The target is a multicopper oxidase domain-containing protein from Gammaproteobacteria.

Target sequence: DLSGAPVRSRDISLGDDPGINGQLWDVNRIDITAQQGTWERWTVRADMPQSFHIEGVSFLIRNVNGAMPFPEDRGWKDTVWVDGQVELLVYYGQPSWPHFPFYFNSQTLEMADRGSIGQMLVNPAS

Starting minibinder sequence: SKEELSSSARFLLGSPEARAPRFARPRIRVVRILIEILESPGAPQHEKQRELVPESVHEELKRIVREVEGEDASAEERARALERIAEVFERAA

Folding the sequences together gives this model.
């Protein structure tokens, strides 16, 4: 259901040390605020290959290292392997409040456990 | 309300497939995040979760997660923990 232009673009950097965009998980900090019913373009880069996950919303893979995704990469996903960079079309289909915050993380267990998790707030449509 | 609690539990725990042993570790992490939210009174964006989740549920979640959050827990132990967590929410709702 992606129509029109994205409401914004974002760069997400996954380093070889824990953290996303240089920041560790902090329960008290909202890293990304978004609006239900909109979509964004995310460019996710990884300094070392790692799996990237978004909990709460889904995305389409638009390209992998600048190339068209393989057929198996088509369709709505919540996880993608990042070896270099990927471009994602992230759709905010449901709000995160009041039940549970959404988040995004490196899916490599050591990285998430060491703090490669960011917190999202998806506001309900007005 | 009891309906809101049930809805949050369904979101938190996911489908039965999401609780299968191979997916249990990331799902336990989701529960751990909720526990951290419940214990962080300075985050006003989380007030609804703190109001919604009874203290008895909070305490039971901590006990269960503590048993399986270490690297030593098996995938099957984590999956059983998720089913116990589901039962905790069912009793509270």
């Amino acid at each position: 259901d992606l129509s029109g232009a994205p409401v914004r673009s974002r760069d997400i950097s996954l380093g070889d040390d824990p953290g996303i965009n240089g920041q560790l998980w902090d329960v008290n900090r909202i890293d990304i605020t978004a609006q239900q019913g909109t979509w964004e373009r995310w460019t996710v880069r990884a300094d070392m290959p790692q799996s990237f996950h978004i909990e709460g919303v889904s995305f389409l893979i638009r390209n992998v290292n600048g190339a068209m995704p393989f057929p198996e990469d088509r369709g709505w996903k919540d996880t993608v392997w990042v070896d270099g960079q990927v471009e994602l079309l992230v759709y905010y289909g449901q709000p995160s409040w009041p039940h549970f915050p959404f988040y995004f993380n490196s899916q490599t267990l050591e990285m998430a456990d060491r703090g490669s998790i960011g917190q999202m707030l998806v506001n309900p449509a007005s | 309300s009891k309906e809101e609690l049930s809805s949050s539990a369904r979101f938190l725990l996911g489908s039965p497939e999401a609780r299968a042993p191979r997916f249990a570790r990331p799902r336990i992490r989701v529960v751990r995040i909720l526990i951290e939210i419940l214990e962080s009174p300075g985050a006003p964006q989380h007030e609804k979760q703190r109001e919604l989740v009874p203290e008895s549920v909070h305490e039971e979640l901590k006990r269960i997660v503590r048993e399986v959050e270490g690297e030593d827990a098996s995938a099957e132990e984590r999956a059983r923990a998720l089913e116990r967590i589901a039962e905790v929410f069912e009793r509270a709702a």

Nothing here was tested in an assay: all structures and all effects on binding are a model's predictions.

## Variant 1: p.Ser7Ala

Ser7, in the binder's first helix, makes no lasting contact with the target. What does p.Ser7Ala do?

Prediction: The computed effect is neutral. Ala7 makes no lasting contact either, so the lost hydroxyl probably had no role at the interface. The starting design remains the running best.

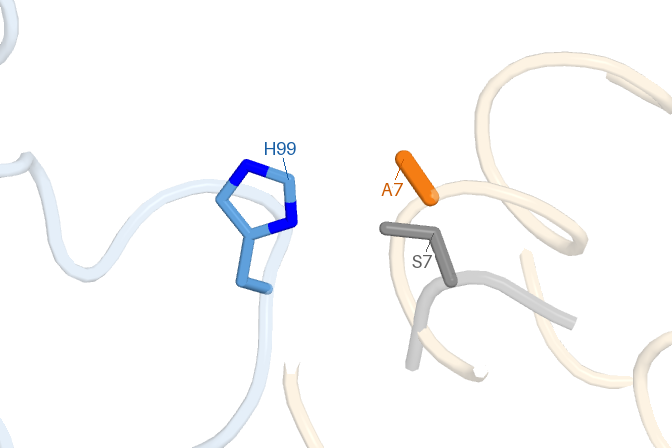
The p.Ser7Ala swap near target His99, with the old side chain in gray, the new one in orange and the target in blue. Dashes in these pictures mark polar contacts in a single prediction; a bond that most other predictions lack is treated as absent in the text.

## Variant 2: p.Ile33Phe

Binder Ile33, in the second helix, lies against target Trp25 and Tyr103. How does p.Ile33Phe fare among these aromatic neighbors?

Prediction: The swap is predicted to weaken binding and is dropped. The model cannot place this variant reliably, but a plausible reading is that the site fits isoleucine's shape too closely to accept a rigid ring.

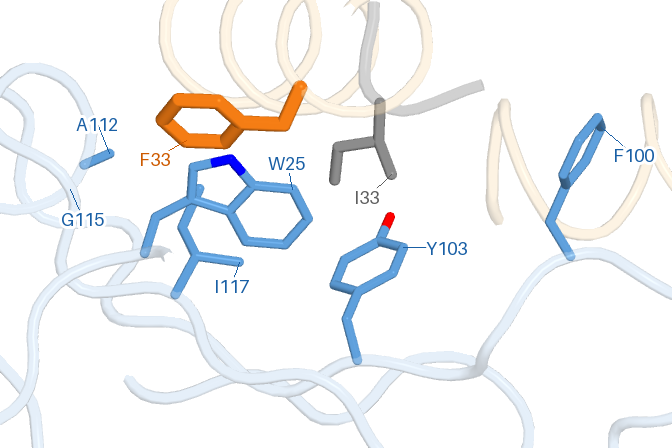
The p.Ile33Phe swap with target Trp25, Phe100, Tyr103 and Ile117.

## Variant 3: p.Leu34Glu

Next along the helix, binder Leu34 rests on target Phe100. What follows from p.Leu34Glu?

Prediction: The swap is computed to be highly unfavorable and is discarded. No trustworthy bound arrangement emerges. A carboxylate pressed against a phenyl ring would probably give up its water without gaining a polar partner.

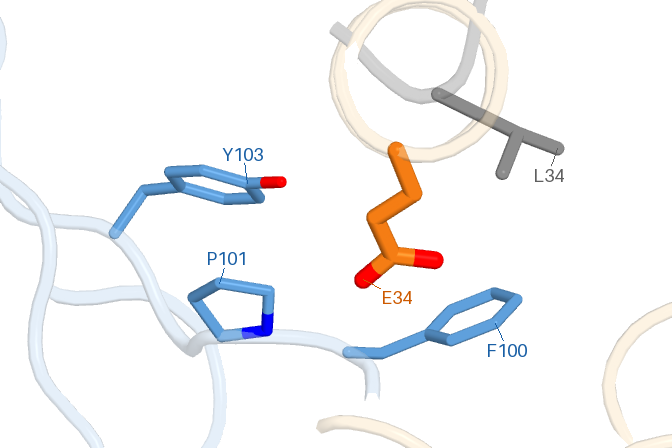
The p.Leu34Glu swap with target Phe100, Pro101 and Tyr103.

## Variant 4: p.Glu36Tyr

Binder Glu36, also in the second helix, hydrogen bonds to target Trp25 and leans on both Trp25 and Val27. What is the effect of p.Glu36Tyr?

Prediction: The predicted effect is strongly negative, so Glu36 stays. The variant's position on the target is uncertain. Tyrosine can hydrogen bond, but its long, stiff side chain probably cannot put an acceptor where glutamate does.

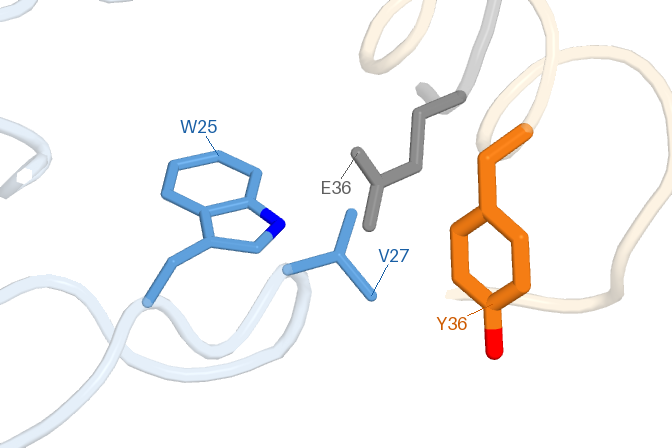
The p.Glu36Tyr swap with target Trp25 and Val27.

## Variant 5: p.Arg27Ile

Near the start of the second helix, binder Arg27 forms a salt bridge with target Glu55. How does the complex respond to p.Arg27Ile?

Prediction: The swap is predicted to destabilize the complex severely and is not kept. There is no dependable structure to inspect, but isoleucine is short and uncharged, so the loss of the salt bridge is the likely cause.

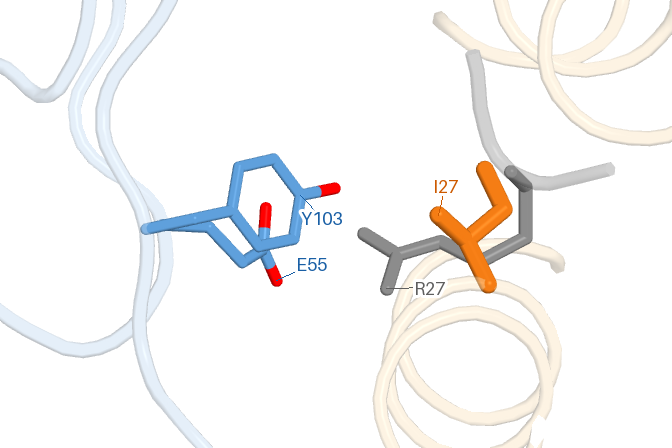
The p.Arg27Ile swap, overlaid on the earlier design's pose, with target Glu55 and Tyr103.

## Variant 6: p.Leu12Phe

Binder Leu12, in the first helix, sits against target Phe100. What does p.Leu12Phe change?

Prediction: Computed binding is about the same, and the running best stands. Phe12 meets target Pro101 instead, and binder Phe11 also reaches that proline, while binder Glu36 stops packing against target Trp25. One set of nonpolar contacts seems to be traded for another of similar worth.

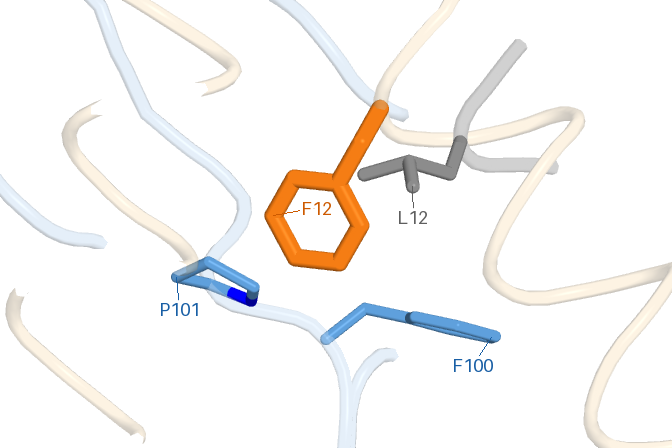
The p.Leu12Phe swap with target Phe100 and Pro101.

## Variant 7: p.Pro26Ser

Binder Pro26, early in the second helix, only grazes target Tyr103 and Gln107. What comes of p.Pro26Ser?

Prediction: The predicted effect is negligible, and the swap is set aside. Ser26 holds no lasting contact. Elsewhere, binder Ser8 hydrogen bonds to the backbone of target Pro98 and binder Phe11 meets target His99, to no net benefit. Proline's faint contacts appear dispensable.

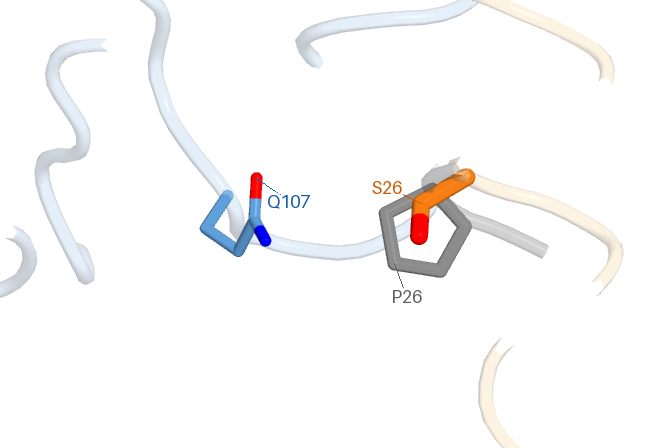
The p.Pro26Ser swap with target Gln107.

## Variant 8: p.Glu36Arg

Binder Glu36 still hydrogen bonds to target Trp25 and lies against it and Val27. What happens when p.Glu36Arg reverses the charge?

Prediction: Binding is predicted to weaken sharply, and the swap is rejected. The model settles on no clear placement. Tryptophan's ring NH is a hydrogen bond donor, and so is arginine's side chain, which probably leaves target Trp25 without the acceptor that glutamate supplies.

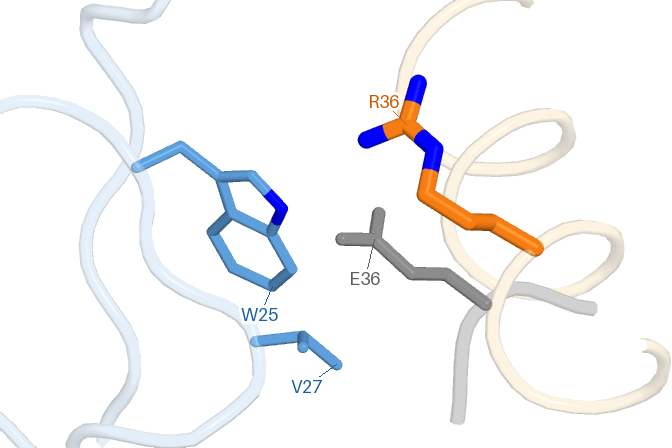
The p.Glu36Arg swap with target Trp25 and Val27.

## Variant 9: p.Pro26Glu

Binder Pro26 has only its glancing contact with target Tyr103 and Gln107. How does p.Pro26Glu compare?

Prediction: The swap is computed to be favorable, and this variant becomes the running best. Glu26 merely brushes the same residues, while target His99 gains packing from binder Phe11 and loses it from binder Gln49. These contacts do not explain the gain. Removing proline is unlikely to be the whole reason, since serine made no difference.

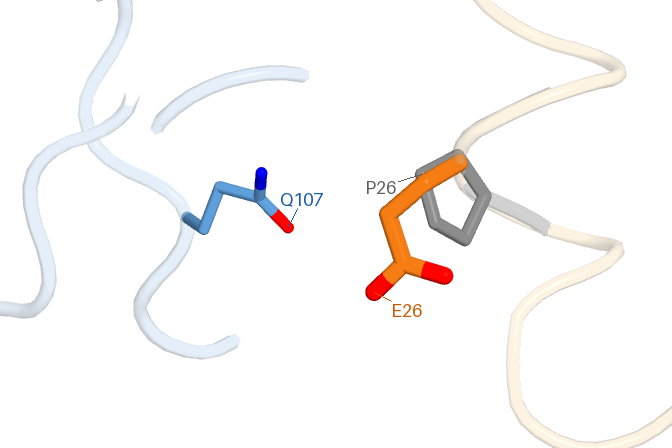
The p.Pro26Glu swap with target Gln107.

## Variant 10: p.Glu17Ala

Binder Glu17 lies in the loop after the first helix, with no stable contact to the target. What does p.Glu17Ala do to the running best?

Prediction: The predicted effect is probably negative, and Glu17 is retained. Ala17 is also out of contact. Binder Gln49 gains packing and a hydrogen bond to the backbone at target His99, while binder His46 loses its packing on target Val27. Any cost seems indirect, and its source is unclear.

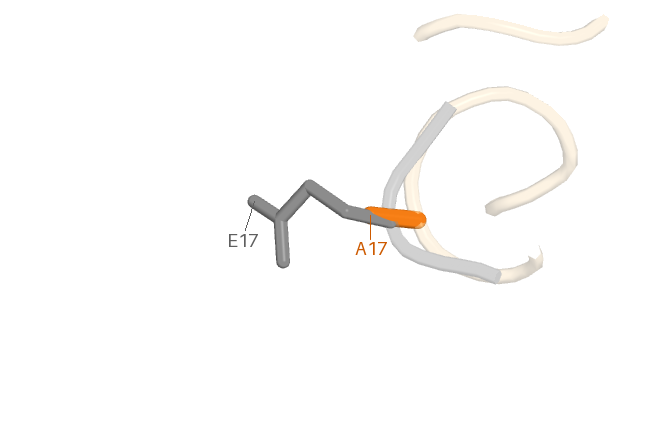
The p.Glu17Ala swap, with no target residue near enough to be drawn.

## Variant 11: p.Gln45Phe

Binder Gln45, at the start of the third helix, touches target Ile30. What is the result of p.Gln45Phe?

Prediction: The swap is predicted to stabilize the complex and joins Glu26 in the running best. Phe45 nestles among target Ser96, Trp97, Pro98, Phe100, Pro101 and Leu121. Burying a ring in this largely nonpolar patch probably accounts for the gain.

The surroundings shift too. Binder Ala43 now touches target Val27 and hydrogen bonds through its backbone to target Asn28, which binder Pro44 also meets. Binder His46 lets go of target Val27, and binder Ile33 of target Tyr103.

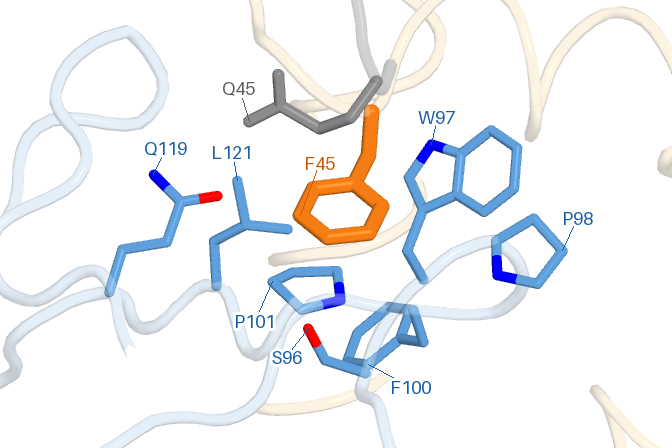
The p.Gln45Phe swap with target Ser96, Trp97, Pro98, Phe100, Pro101 and Leu121.

## Variant 12: p.Ile37Trp

Binder Ile37, late in the second helix, fits against target Val27, Phe100 and Pro101. How does p.Ile37Trp fare?

Prediction: The swap is computed to be unfavorable, so Ile37 stays. Trp37 keeps target Phe100 and hydrogen bonds to target Gln119, but gives up Val27 and Pro101. Binder Val30 and Ile33 move onto target Pro101, and binder Arg29 leaves target Ile117. The bulky indole seems to disturb the helix's seating more than its hydrogen bond repays.

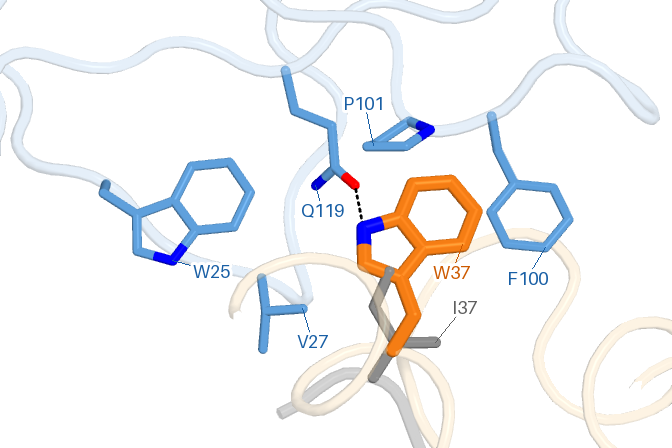
The p.Ile37Trp swap with target Val27, Phe100, Pro101 and Gln119.

## Variant 13: p.Pro44Phe

Binder Pro44, in the loop before the third helix, touches target Asn28 and Ile30. What does p.Pro44Phe bring?

Prediction: The complex is predicted to be about as stable as before, and the swap is not adopted. Phe44 keeps target Ile30 and reaches Trp97 and Leu121 but leaves Asn28, while binder Ile37 loses target Val27. The gains and losses may simply cancel.

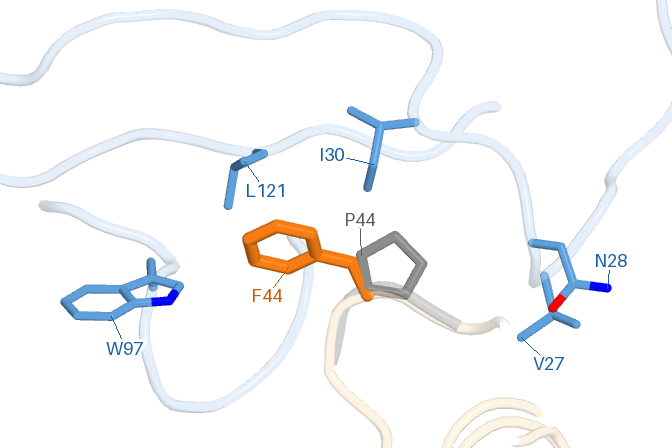
The p.Pro44Phe swap with target Asn28, Ile30, Trp97 and Leu121.

## Variant 14: p.Gln49Asn

In the running best, Gln49 of the binder's third helix hydrogen bonds to the backbone of target His99. What is the effect of the shorter amide in p.Gln49Asn?

Prediction: The computed effect is neutral, and Gln49 remains. Asn49 loses the hydrogen bond and only skims target Phe100. The bond evidently adds little, perhaps because water can replace it.

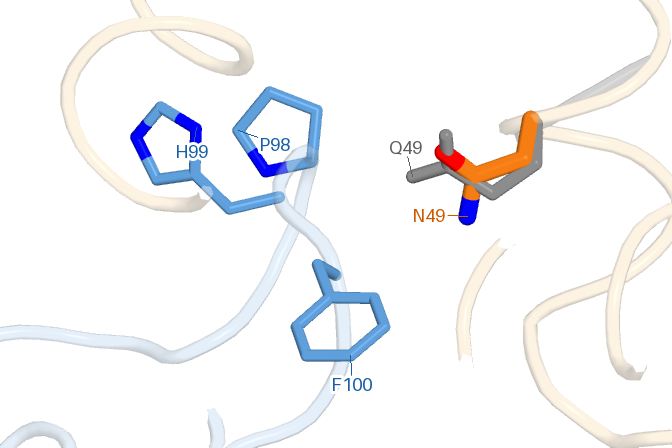
The p.Gln49Asn swap with target Pro98, His99 and Phe100.

## Variant 15: p.Ile33Val

Binder Ile33 now lies against target Trp25 and Phe100. What happens when p.Ile33Val trims it by one carbon?

Prediction: The predicted effect is strongly negative, and the swap is discarded. Val33 touches the same residues, and binder Glu26 even gains a hydrogen bond to target Asn105, so the contacts alone do not account for the drop. Since phenylalanine also fared poorly, the site may need isoleucine's particular size and shape.

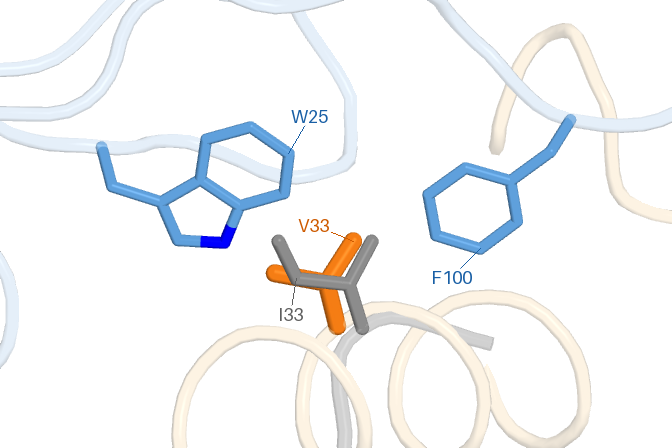
The p.Ile33Val swap with target Trp25 and Phe100.

## Variant 16: p.Pro44Tyr

Binder Pro44 still rests on target Asn28 and Ile30. What follows from p.Pro44Tyr?

Prediction: Modelled binding is essentially unchanged, so the running best keeps its proline. Tyr44 lies against target Ile30 and Leu121 and no longer meets Asn28. As with phenylalanine, this loop position appears to have room for a ring without profiting from it.

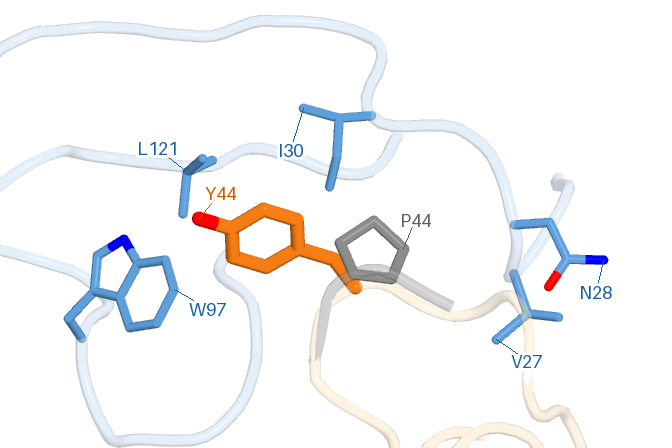
The p.Pro44Tyr swap with target Asn28, Ile30, Trp97 and Leu121.

## Variant 17: p.Glu26Phe

Binder Glu26 is in only faint contact with target Gln107. How does p.Glu26Phe compare?

Prediction: The swap is computed to be neutral, and Glu26 carries on. Phe26 settles against target Tyr103, Asn105 and Ala112, but binder Arg29 loses both its contact with target Ala112 and its salt bridge to target Asp113. The ring's packing probably offsets what its neighbor gives up. A negative charge does not appear essential here.

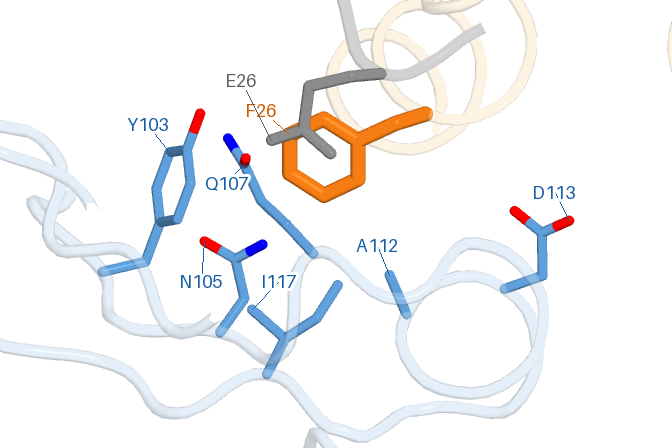
The p.Glu26Phe swap with target Tyr103, Asn105, Gln107, Ala112 and Asp113.

## Variant 18: p.Glu36Leu

Binder Glu36 hydrogen bonds to target Trp25 and leans on target Val27. What does p.Glu36Leu do between these hydrophobic residues?

Prediction: The swap is predicted to destabilize the complex greatly and is rejected. Leu36 hardly reaches either residue and cannot hydrogen bond. Binder Phe11 and Val30 lose target Phe100, and new contacts, such as a salt bridge from binder Arg32 to target Asp113, do not compensate. Together with tyrosine and arginine, this suggests that target Trp25 needs a well-placed acceptor.

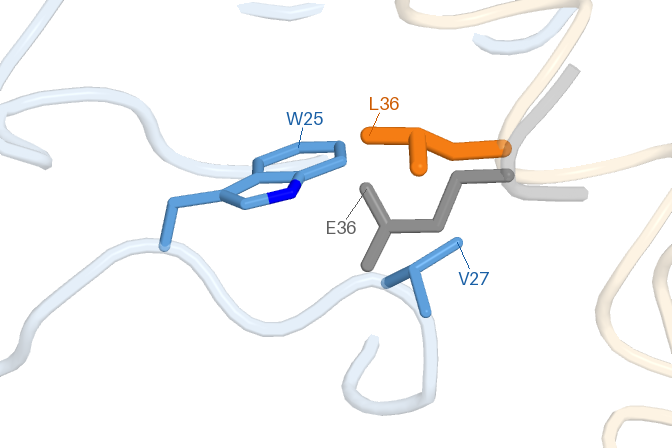
The p.Glu36Leu swap with target Trp25 and Val27.

## Variant 19: p.Ala43Ser

Binder Ala43, in the loop before the third helix, touches target Val27 and hydrogen bonds through its backbone to target Asn28. What comes of p.Ala43Ser?

Prediction: The swap is predicted to strengthen binding and enters the running best. Ser43 keeps the backbone hydrogen bond but leaves target Val27, as does binder Ile37, and binder Pro44 parts from target Asn28. Farther off, binder Glu4 gains a hydrogen bond to target His99. The hydroxyl has no evident partner on the target, so the reason for the gain is uncertain.

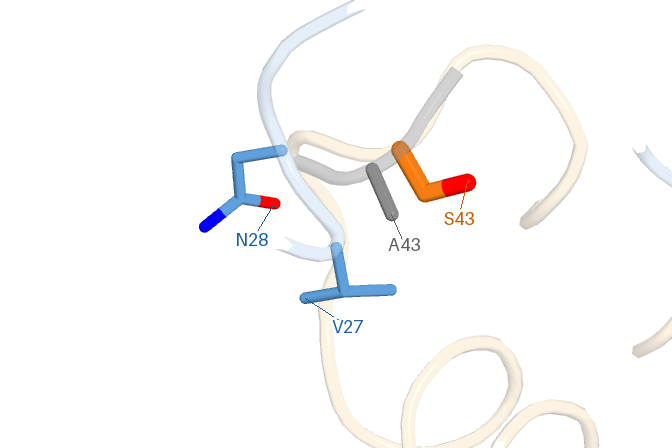
The p.Ala43Ser swap with target Val27 and Asn28.

## What the predictions favor

The best design overall carries p.Pro26Glu, p.Ala43Ser and p.Gln45Phe. It is predicted to bind far more strongly than the starting design, and its interface is modelled with confidence.

Final sequence: SKEELSSSARFLLGSPEARAPRFARERIRVVRILIEILESPGSPFHEKQRELVPESVHEELKRIVREVEGEDASAEERARALERIAEVFERAA

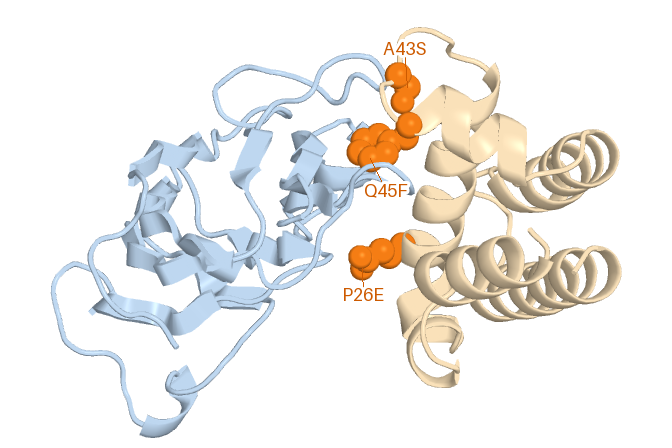
The final complex, with the target in pale blue, the binder in pale orange and the side chains that differ from the start as orange spheres.

The predictions favor a hydrophobic core around target Phe100, supplied by binder Phe11, Leu12, Val30, Ile33, Leu34, Ile37 and Phe45. Within it, they favor isoleucine at binder positions 33 and 37, a nonpolar side chain at 34, and an aromatic ring at 45 to fill the patch formed by target Trp97 through Pro101 and Leu121.

Around that core, they favor glutamate at binder position 36 for target Trp25 and arginine at 27 for target Glu55. Binder Arg25 and Arg29 pair with target Asp113, though neither was varied. Serine at binder position 43 and glutamate at 26 help for less clear reasons. In the final model, binder Glu26 hydrogen bonds to target Gln107 but sits near the like charge of target Glu55, and phenylalanine does about as well there.

Binder positions 7, 12, 44 and 49 tolerate the swaps tried. The changes computed to be unfavorable are resizing binder Ile33, enlarging Ile37, putting an acid at position 34, and giving up the polar pairings of Arg27 or Glu36.